# Fitting a helical minibinder to dihydroneopterin aldolase

This site on dihydroneopterin aldolase from a Thermoplasmatota archaeon mixes nonpolar side chains with serines and charged groups. An 82-residue minibinder faces a chemical trade-off here: covering greasy surface is favorable, but stripping water from neighboring polar groups has a cost.

Target sequence: MEKKKTESDKTSKKMKEGEKYFDCTDKERISFELGIKLGALFHQFIGTPVSSKNLKMLEDSIEKTTESQAFVKSAEVKINAPRSVEENEVGPFRYTTLTEEMIEAEVVVRYKNLKAVGKMEYIDEMSYPLMYIESIEKI

Starting binder: GIEEGFEELLRLAKENPDEFRKKLDDFAASLEYYDLDIQNMIMQDLVIKLGTFAVYAEMDGNPEGAESLYELAEEAYRKAPN

Folding the sequences together gives this model.
């Protein structure tokens, strides 16, 4: 808690210097920031090899990386690996390459008095890895 | 600089784990002058790449090398700012 507060203070100084460049509403700003964070999370890890042994560490590393970014209050990541990977089955199918179908995420950002929750998930009926704003609310 | 130190760590992870551990401490110390978000990005990227090396080592039929690399990934994770 205290260390994250100090981290946020340093990042906030750089972000405050950049405020003069933004000509938008606070709601537009927090939506933009959430979109950038979701996009970065989504694209960083496609193609990474996955086994039962690195799965949790990979989730944790993605979460920590995302949570250290400006305005981010929390990130939760779940990699939905094939059963053969999760169960460490014998043979070549105990490994996989991370694809867009496998990543679920929730990212919470805060900007001034606004809080936004963003989600990432593969929607089967769309055959598409949808990133979206679940909610924006005043706090 | 930082990029050269990072690449050296990646080579040492495969070739000389004991030297990797020594250089990891020096590398982490060298990052302390940067903002914590930058420190975390670099260190978590290292963790992820070491895990990748471990999976590849298992795929190549080297379970002892893989276990060493998983262990180094965990050590790097613990070294990262929290």
């Amino acid at each position: 808690m205290e260390k994250k507060k100090t981290e946020s203070d340093k990042t906030s100084k750089k972000m405050k210097e950049g405020e003069k460049y933004f000509d938008c509403t606070d709601k537009e700003r927090i939506s933009f920031e959430l979109g950038i964070k979701l996009g970065a999370l989504f694209h960083q890890f496609i193609g990474t090899p996955v086994s039962s042994k690195n799965l949790k560490m990979l989730e944790d590393s993605i979460e920590k990386t995302t949570e250290s970014q400006a305005f981010v209050k929390s990130a939760e990541v779940k990699i939905n690996a094939p059963r053969s990977v999760e169960e460490n089955e014998v043979g070549p199918f105990r490994y996989t390459t991370l694809t867009e179908e496998m990543i679920e995420a929730e990212v919470v950002v805060r900007y001034k008095n606004l809080k936004a929750v963003g989600k990432m998930e593969y929607i089967d009926e769309m055959s598409y890895p949808l990133m979206y704003i679940e909610s924006i609310e005043k706090i | 600089g930082i990029e050269e130190g990072f690449e050296e760590l990646l080579r040492l992870a495969k070739e000389n784990p004991d030297e990797f551990r020594k250089k990891l401490d020096d590398f982490a110390a060298s990052l302390e002058y940067y903002d914590l978000d930058i420190q975390n990005m670099i260190m978590q990227d290292l963790v992820i790449k070491l895990g990748t090396f471990a999976v590849y080592a298992e795929m190549d039929g080297n379970p002892e090398g893989a276990e060493s690399l998983y262990e180094l990934a965990e050590e790097a994770y613990r070294k990262a700012p929290n």

All structures and binding outcomes here are computed predictions, with no experimental measurement behind them. Each mutant is built from and compared with the reference, the best design so far. Residues belong to the binder unless marked as the target's.

## The faces of helices 3 and 4

What does A73L+P81Y, in helix 4, do to the starting design?

Result: Predicted affinity rises, and both mutations enter the reference. Ala73 touched target Met57, while the longer leucine also reaches target Asn54, plausibly improving packing. Position 81 only grazes target Lys64 either way. Elsewhere, Glu58 switches its salt bridge from target Lys53 to target Arg94, so the gain has no single clear source.

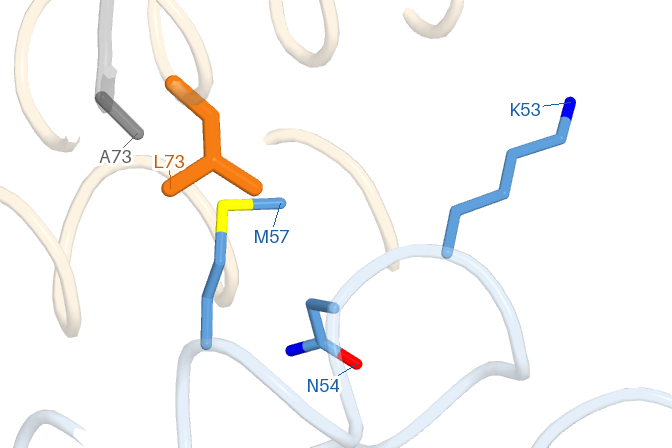
A73L beside target Lys53, Asn54 and Met57, with the old side chain gray, the new one orange and target residues blue. Only one of the repeated predictions is pictured each time, with dashes for its possible hydrogen bonds; the text follows the consensus of the predictions, so the two can differ.

How does L36Y+E58Q, at opposite ends of helix 3, compare?

Result: It ranks lower. The pose shifts, with Tyr36 settling against target Lys5 and Ser68 where leucine made little contact. Neutral Gln58 gives up the salt bridge to target Arg94 and the packing against target Tyr95, which may outweigh the new contacts.

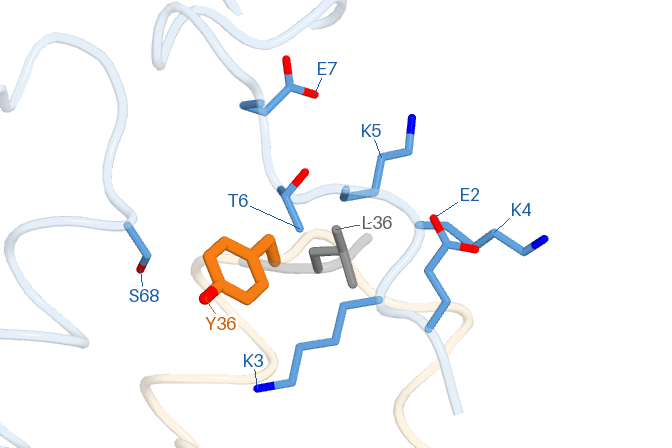
L36Y with target residues Glu2 through Glu7 and Ser68.

What follows from Q44M+Y56N, both in helix 3?

Result: The modelled interaction gets weaker. Met44 still lies against target Ser61 and Lys64 but lacks glutamine's hydrogen bond to the serine. Asn56 scarcely reaches target Pro49, which the tyrosine covered. Either loss could contribute.

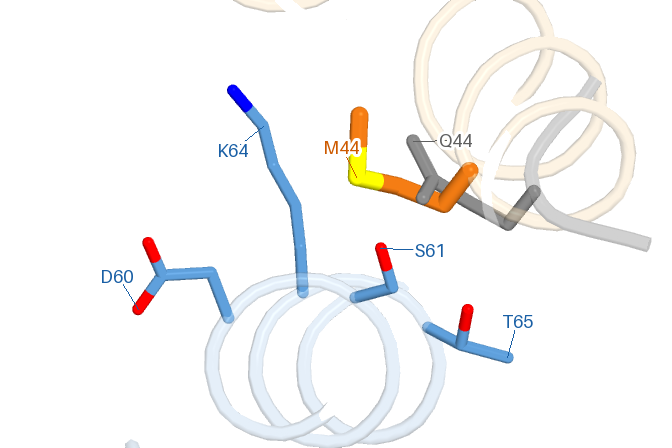
Q44M with target Asp60, Ser61, Lys64 and Thr65.

How does helix 3 respond to G51S+M59D?

Result: Predicted affinity falls sharply. Ser51 gains a hydrogen bond to target Asn54, and Asp59 gains one to target Tyr95, where methionine only packed. However, Ile48 loses target Leu58 and Val55 loses target Val50. The new bonds may not repay the disturbed packing and the cost of dehydrating polar groups.

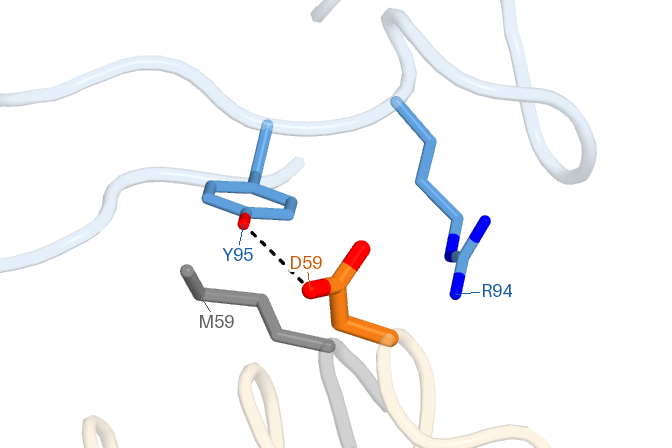
M59D beside target Arg94 and Tyr95.

Where does Q44H+L50I, in the middle of helix 3, rank?

Result: It ranks higher and becomes the reference. His44 keeps the packing and the hydrogen bond to target Ser61, a residue Val47 now touches too. A polar ring may suit this spot, but the effect cannot be separated from L50I, although position 50 has no steady target contact.

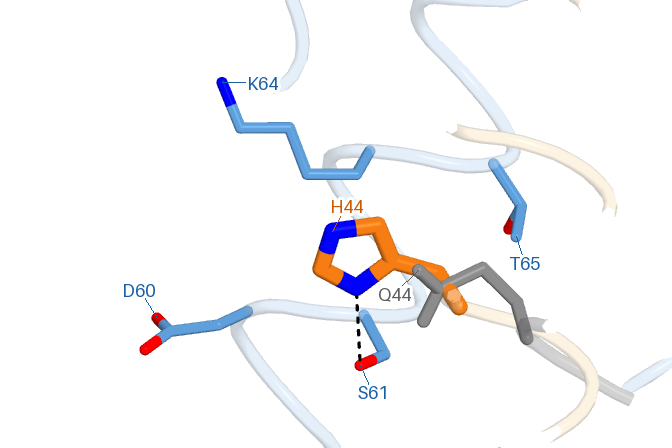
Q44H with target Asp60, Ser61, Lys64 and Thr65.

## The loop before helix 3 and the helical surface

What happens when Y33A+Y56R replaces tyrosines in the loop and helix 3?

Result: Predicted affinity is about unchanged, and the reference stays. Tyr33 only brushed target Met1 and Lys4, so alanine loses little. Arg56 largely releases target Pro49, suggesting that this contact is dispensable and that Q44M mattered more than Y56N earlier.

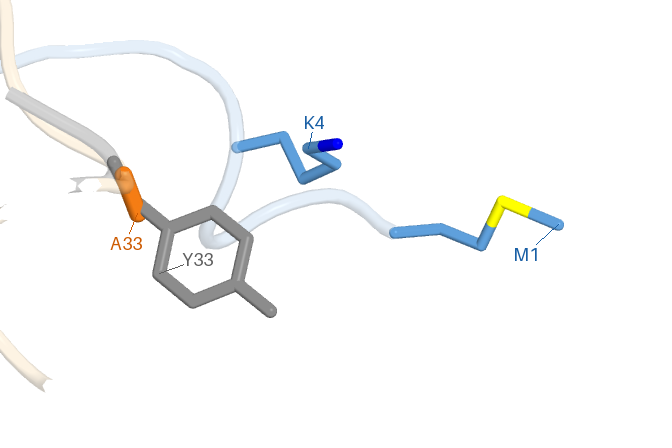
Y33A near target Met1 and Lys4.

And Y34R+V55W, in the same loop and helix?

Result: This mutant ranks far lower, with no reliable bound arrangement. Tyr34 had only glancing contacts, whereas Val55 fitted against target Pro49 and Val50. Tryptophan may be too large for that space.

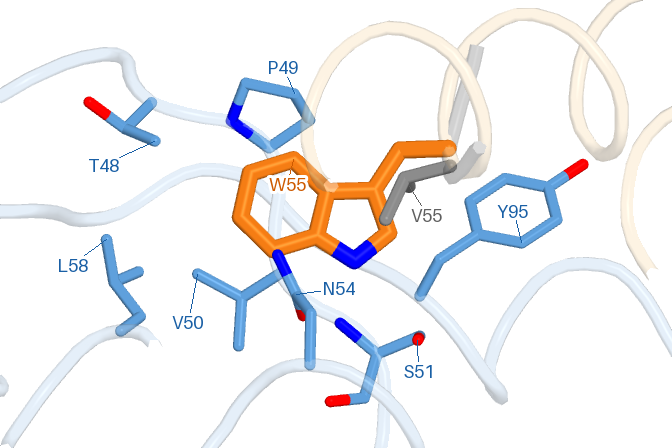
V55W laid onto the earlier pose, near target Pro49, Val50 and Tyr95.

What is the effect of V47Y+Y81N, in helices 3 and 4?

Result: The modelled interaction gets much weaker. Position 47 trades target Ser61 for target Met57, and Asn81 loses tyrosine's contact with target Lys64. Leu73 also parts from target Asn54 and Glu74 from target Met57, so the bulky Tyr47 may be crowding helix 4.

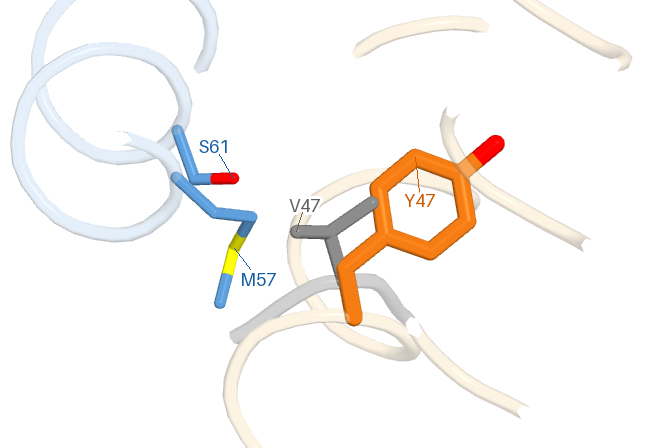
V47Y with target Met57 and Ser61.

How does Y70Q+Y77K, within helix 4, fare?

Result: Predicted affinity drops steeply, and the binder's placement becomes uncertain. Tyr70 had hydrogen-bonded to target Ser51 and leaned on target Lys53. Tyr77 had covered target Met57 and hydrogen-bonded to target Asp60. Flexible replacements probably cannot reproduce this pairing of ring and hydroxyl.

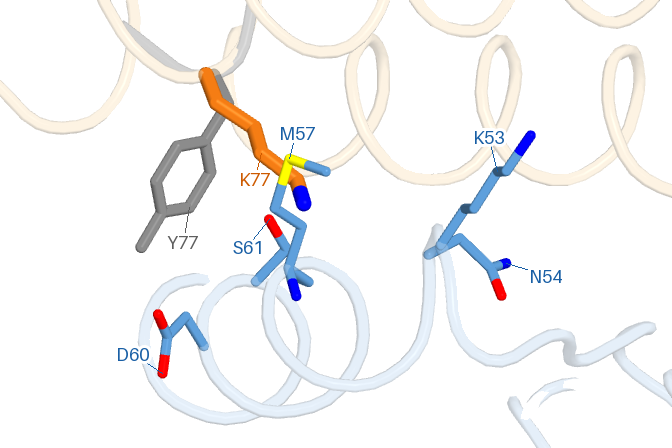
Y77K laid onto the earlier pose, near target Met57, Asp60 and Ser61.

What does L36M+T52A do in helix 3?

Result: The ranking hardly moves, and neither mutation is kept. Position 36 has no steady contact before or after. Ala52 rests against target Pro49 as threonine did, so the hydroxyl appears unnecessary.

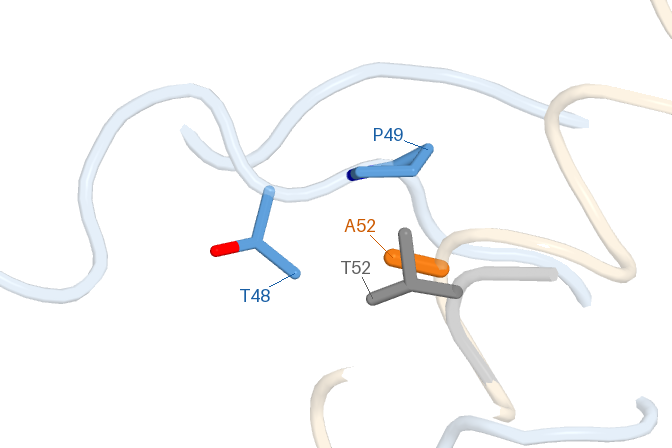
T52A beside target Thr48 and Pro49.

What comes of neutralizing acids in the loop and helix 4 with D35T+E74Q?

Result: The modelled interaction holds about steady, leaving the reference in place. Asp35 skimmed target Ser8, while Thr35 meets target Glu7. Gln74 preserves the contact with target Met57, which apparently needs no charge.

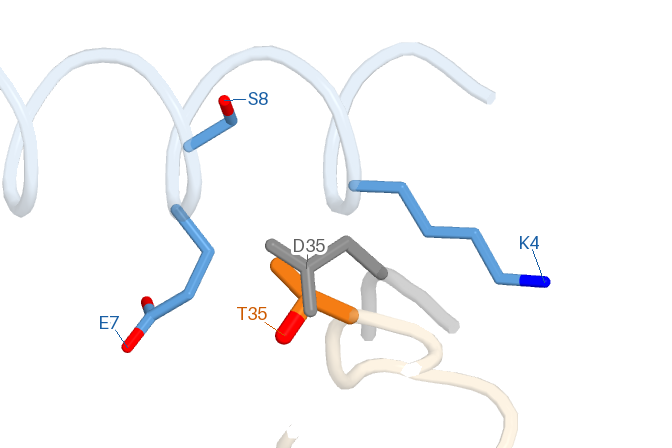
D35T near target Lys4, Glu7 and Ser8.

Where does T52D+Y70I, spanning helices 3 and 4, rank?

Result: It ranks much lower, and no dependable pose emerges. Aspartate would put a charge beside nonpolar target Pro49, where threonine and alanine both fit. Isoleucine cannot supply Tyr70's hydrogen bond to target Ser51. Either change could be responsible.

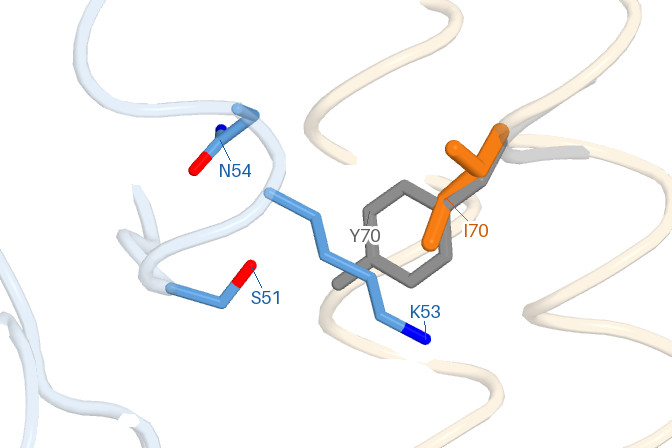
Y70I laid onto the earlier pose, with target Ser51, Lys53 and Asn54.

What if E58V+Y77F makes those helices less polar?

Result: Predicted affinity falls a long way, with the pose left unresolved. Valine cannot form Glu58's salt bridge to target Arg94. Phenylalanine retains Tyr77's ring but lacks the hydroxyl that bonded to target Asp60. At least one of these polar links probably matters.

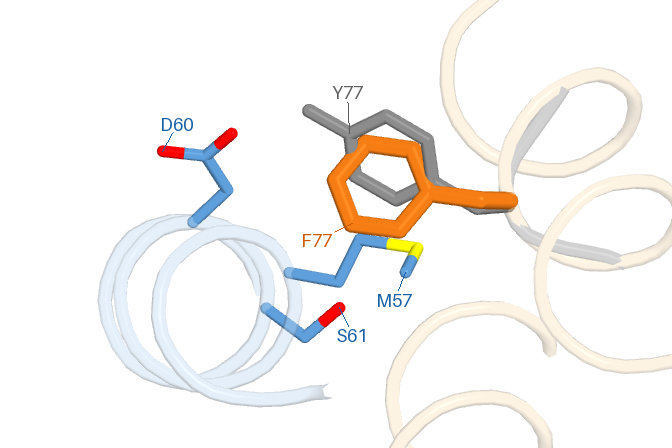
Y77F laid onto the earlier pose, with target Met57, Asp60 and Ser61.

## Along the target's helix

How does D37N+Y77R, in helices 3 and 4, compare?

Result: The modelled interaction is far weaker. Asn37 preserves the backbone hydrogen bond and packing with target Ser68, which points toward position 77. Arginine keeps target Met57 but loses target Asp60 despite its complementary charge. The salt bridges from Glu58 to target Arg94 and from Glu67 to target Lys53 also disappear.

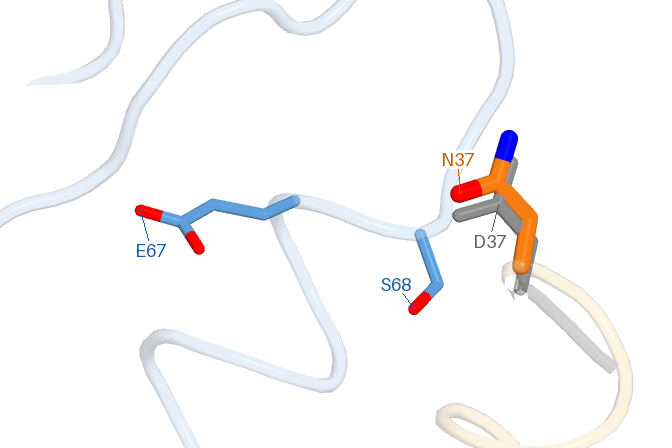
D37N beside target Glu67 and Ser68.

What does M41F+Y81E do, early in helix 3 and late in helix 4?

Result: The modelled interaction gets stronger, and both mutations are carried forward. Phe41 retains methionine's contact with target Ser68 and adds target Thr65, while Ile48 gains target Ile62. Glu81 contacts target Lys64 less than tyrosine did. Broader ring packing is a plausible explanation, though longer-range charge attraction could also help.

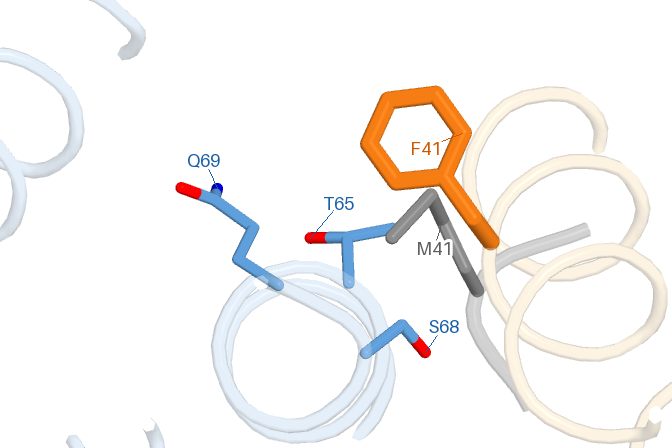
M41F with target Thr65, Ser68 and Gln69.

How does helix 4 respond to L73R+Y77V?

Result: The mutant ranks far lower and cannot be placed with confidence. Leu73 and Tyr77 both covered target Met57. Arginine would bring charge to that greasy patch, while valine lacks the reach and hydroxyl to bond with target Asp60.

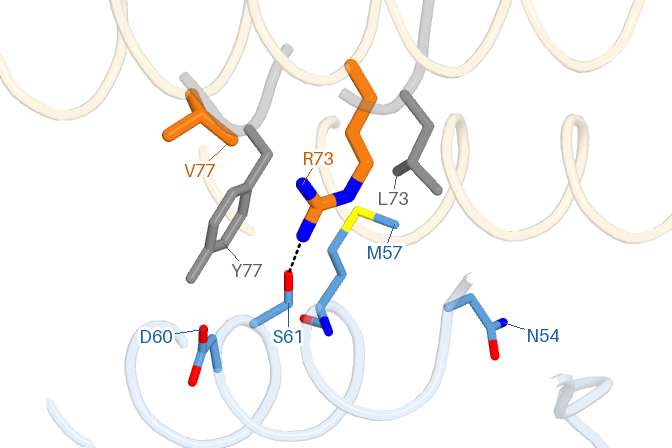
L73R+Y77V with target Asn54, Met57, Asp60 and Ser61.

What follows from L36I+G51P in helix 3?

Result: Predicted affinity falls heavily, and the bound geometry is uncertain. Leu36 had no steady partner, making proline the likelier cause. It could distort the helix where Gly51 passes close to target Asn54.

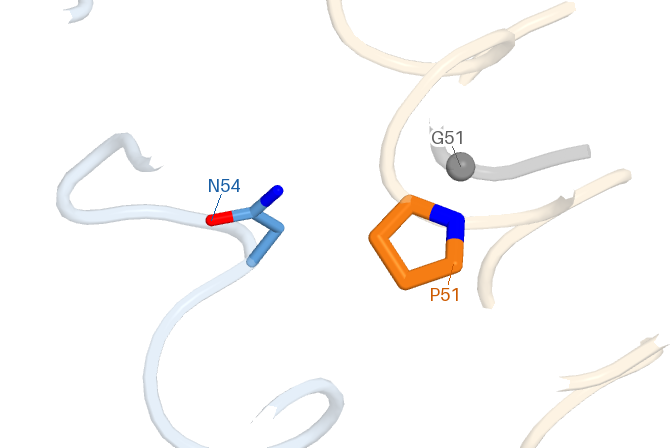
G51P beside target Asn54.

And I48L+G51L, in the same helix?

Result: The modelled interaction weakens greatly, with no trustworthy pose. Ile48 nestled among target Phe45, Leu58, Ser61 and Ile62, where leucine's different branching may fit poorly. Leu51 also adds bulk where there was no side chain, and the two effects cannot be separated.

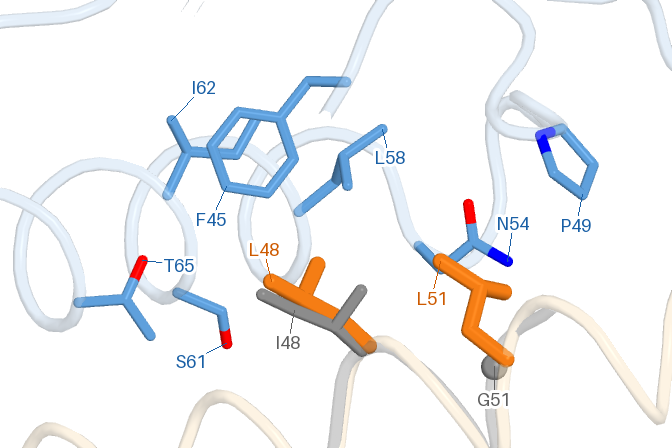
I48L+G51L with target residues including Phe45, Asn54, Leu58 and Ile62.

## The whole interface

The best design carries M41F+Q44H+L50I+A73L+P81E. It ranks far higher than the start, and its interface is predicted with confidence.

Final binder: GIEEGFEELLRLAKENPDEFRKKLDDFAASLEYYDLDIQNFIMHDLVIKIGTFAVYAEMDGNPEGAESLYELLEEAYRKAEN

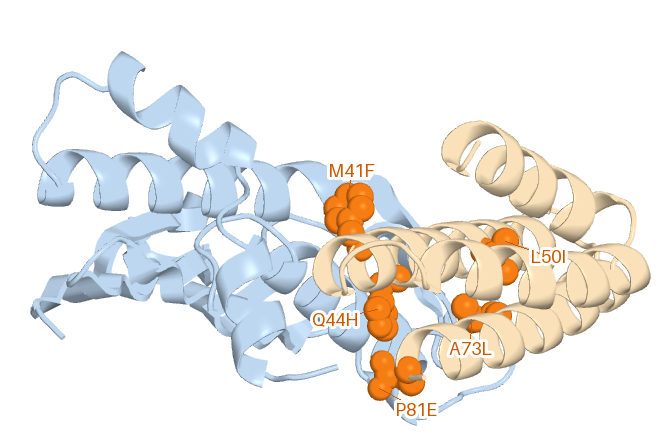
The final complex, with the target pale blue, the binder pale orange and side chains that differ from the start as orange spheres.

Because mutations came in pairs, preferences at single positions are inferences. The predictions favor closely fitted nonpolar side chains: Ile48 against target Phe45, Leu58 and Ile62, Val55 against target Pro49 and Val50, Leu73 over target Met57, Met59 on target Tyr95, and Phe41 beside target Thr65.

Around these, they favor rings that both pack and hydrogen-bond: His44 to target Ser61, Tyr70 to target Ser51, and Tyr77 to target Asp60. Acidic Glu58 and Glu67 complement target Arg94 and Lys53.

Positions 33, 35 and 74 appear more forgiving, and position 52 accepts a small neutral residue. The predictions disfavor replacing Gly51 or Tyr77, since every such mutant ranks far lower. They also argue against large rings at 47 or 55, and against charge at 52, 59 or 73.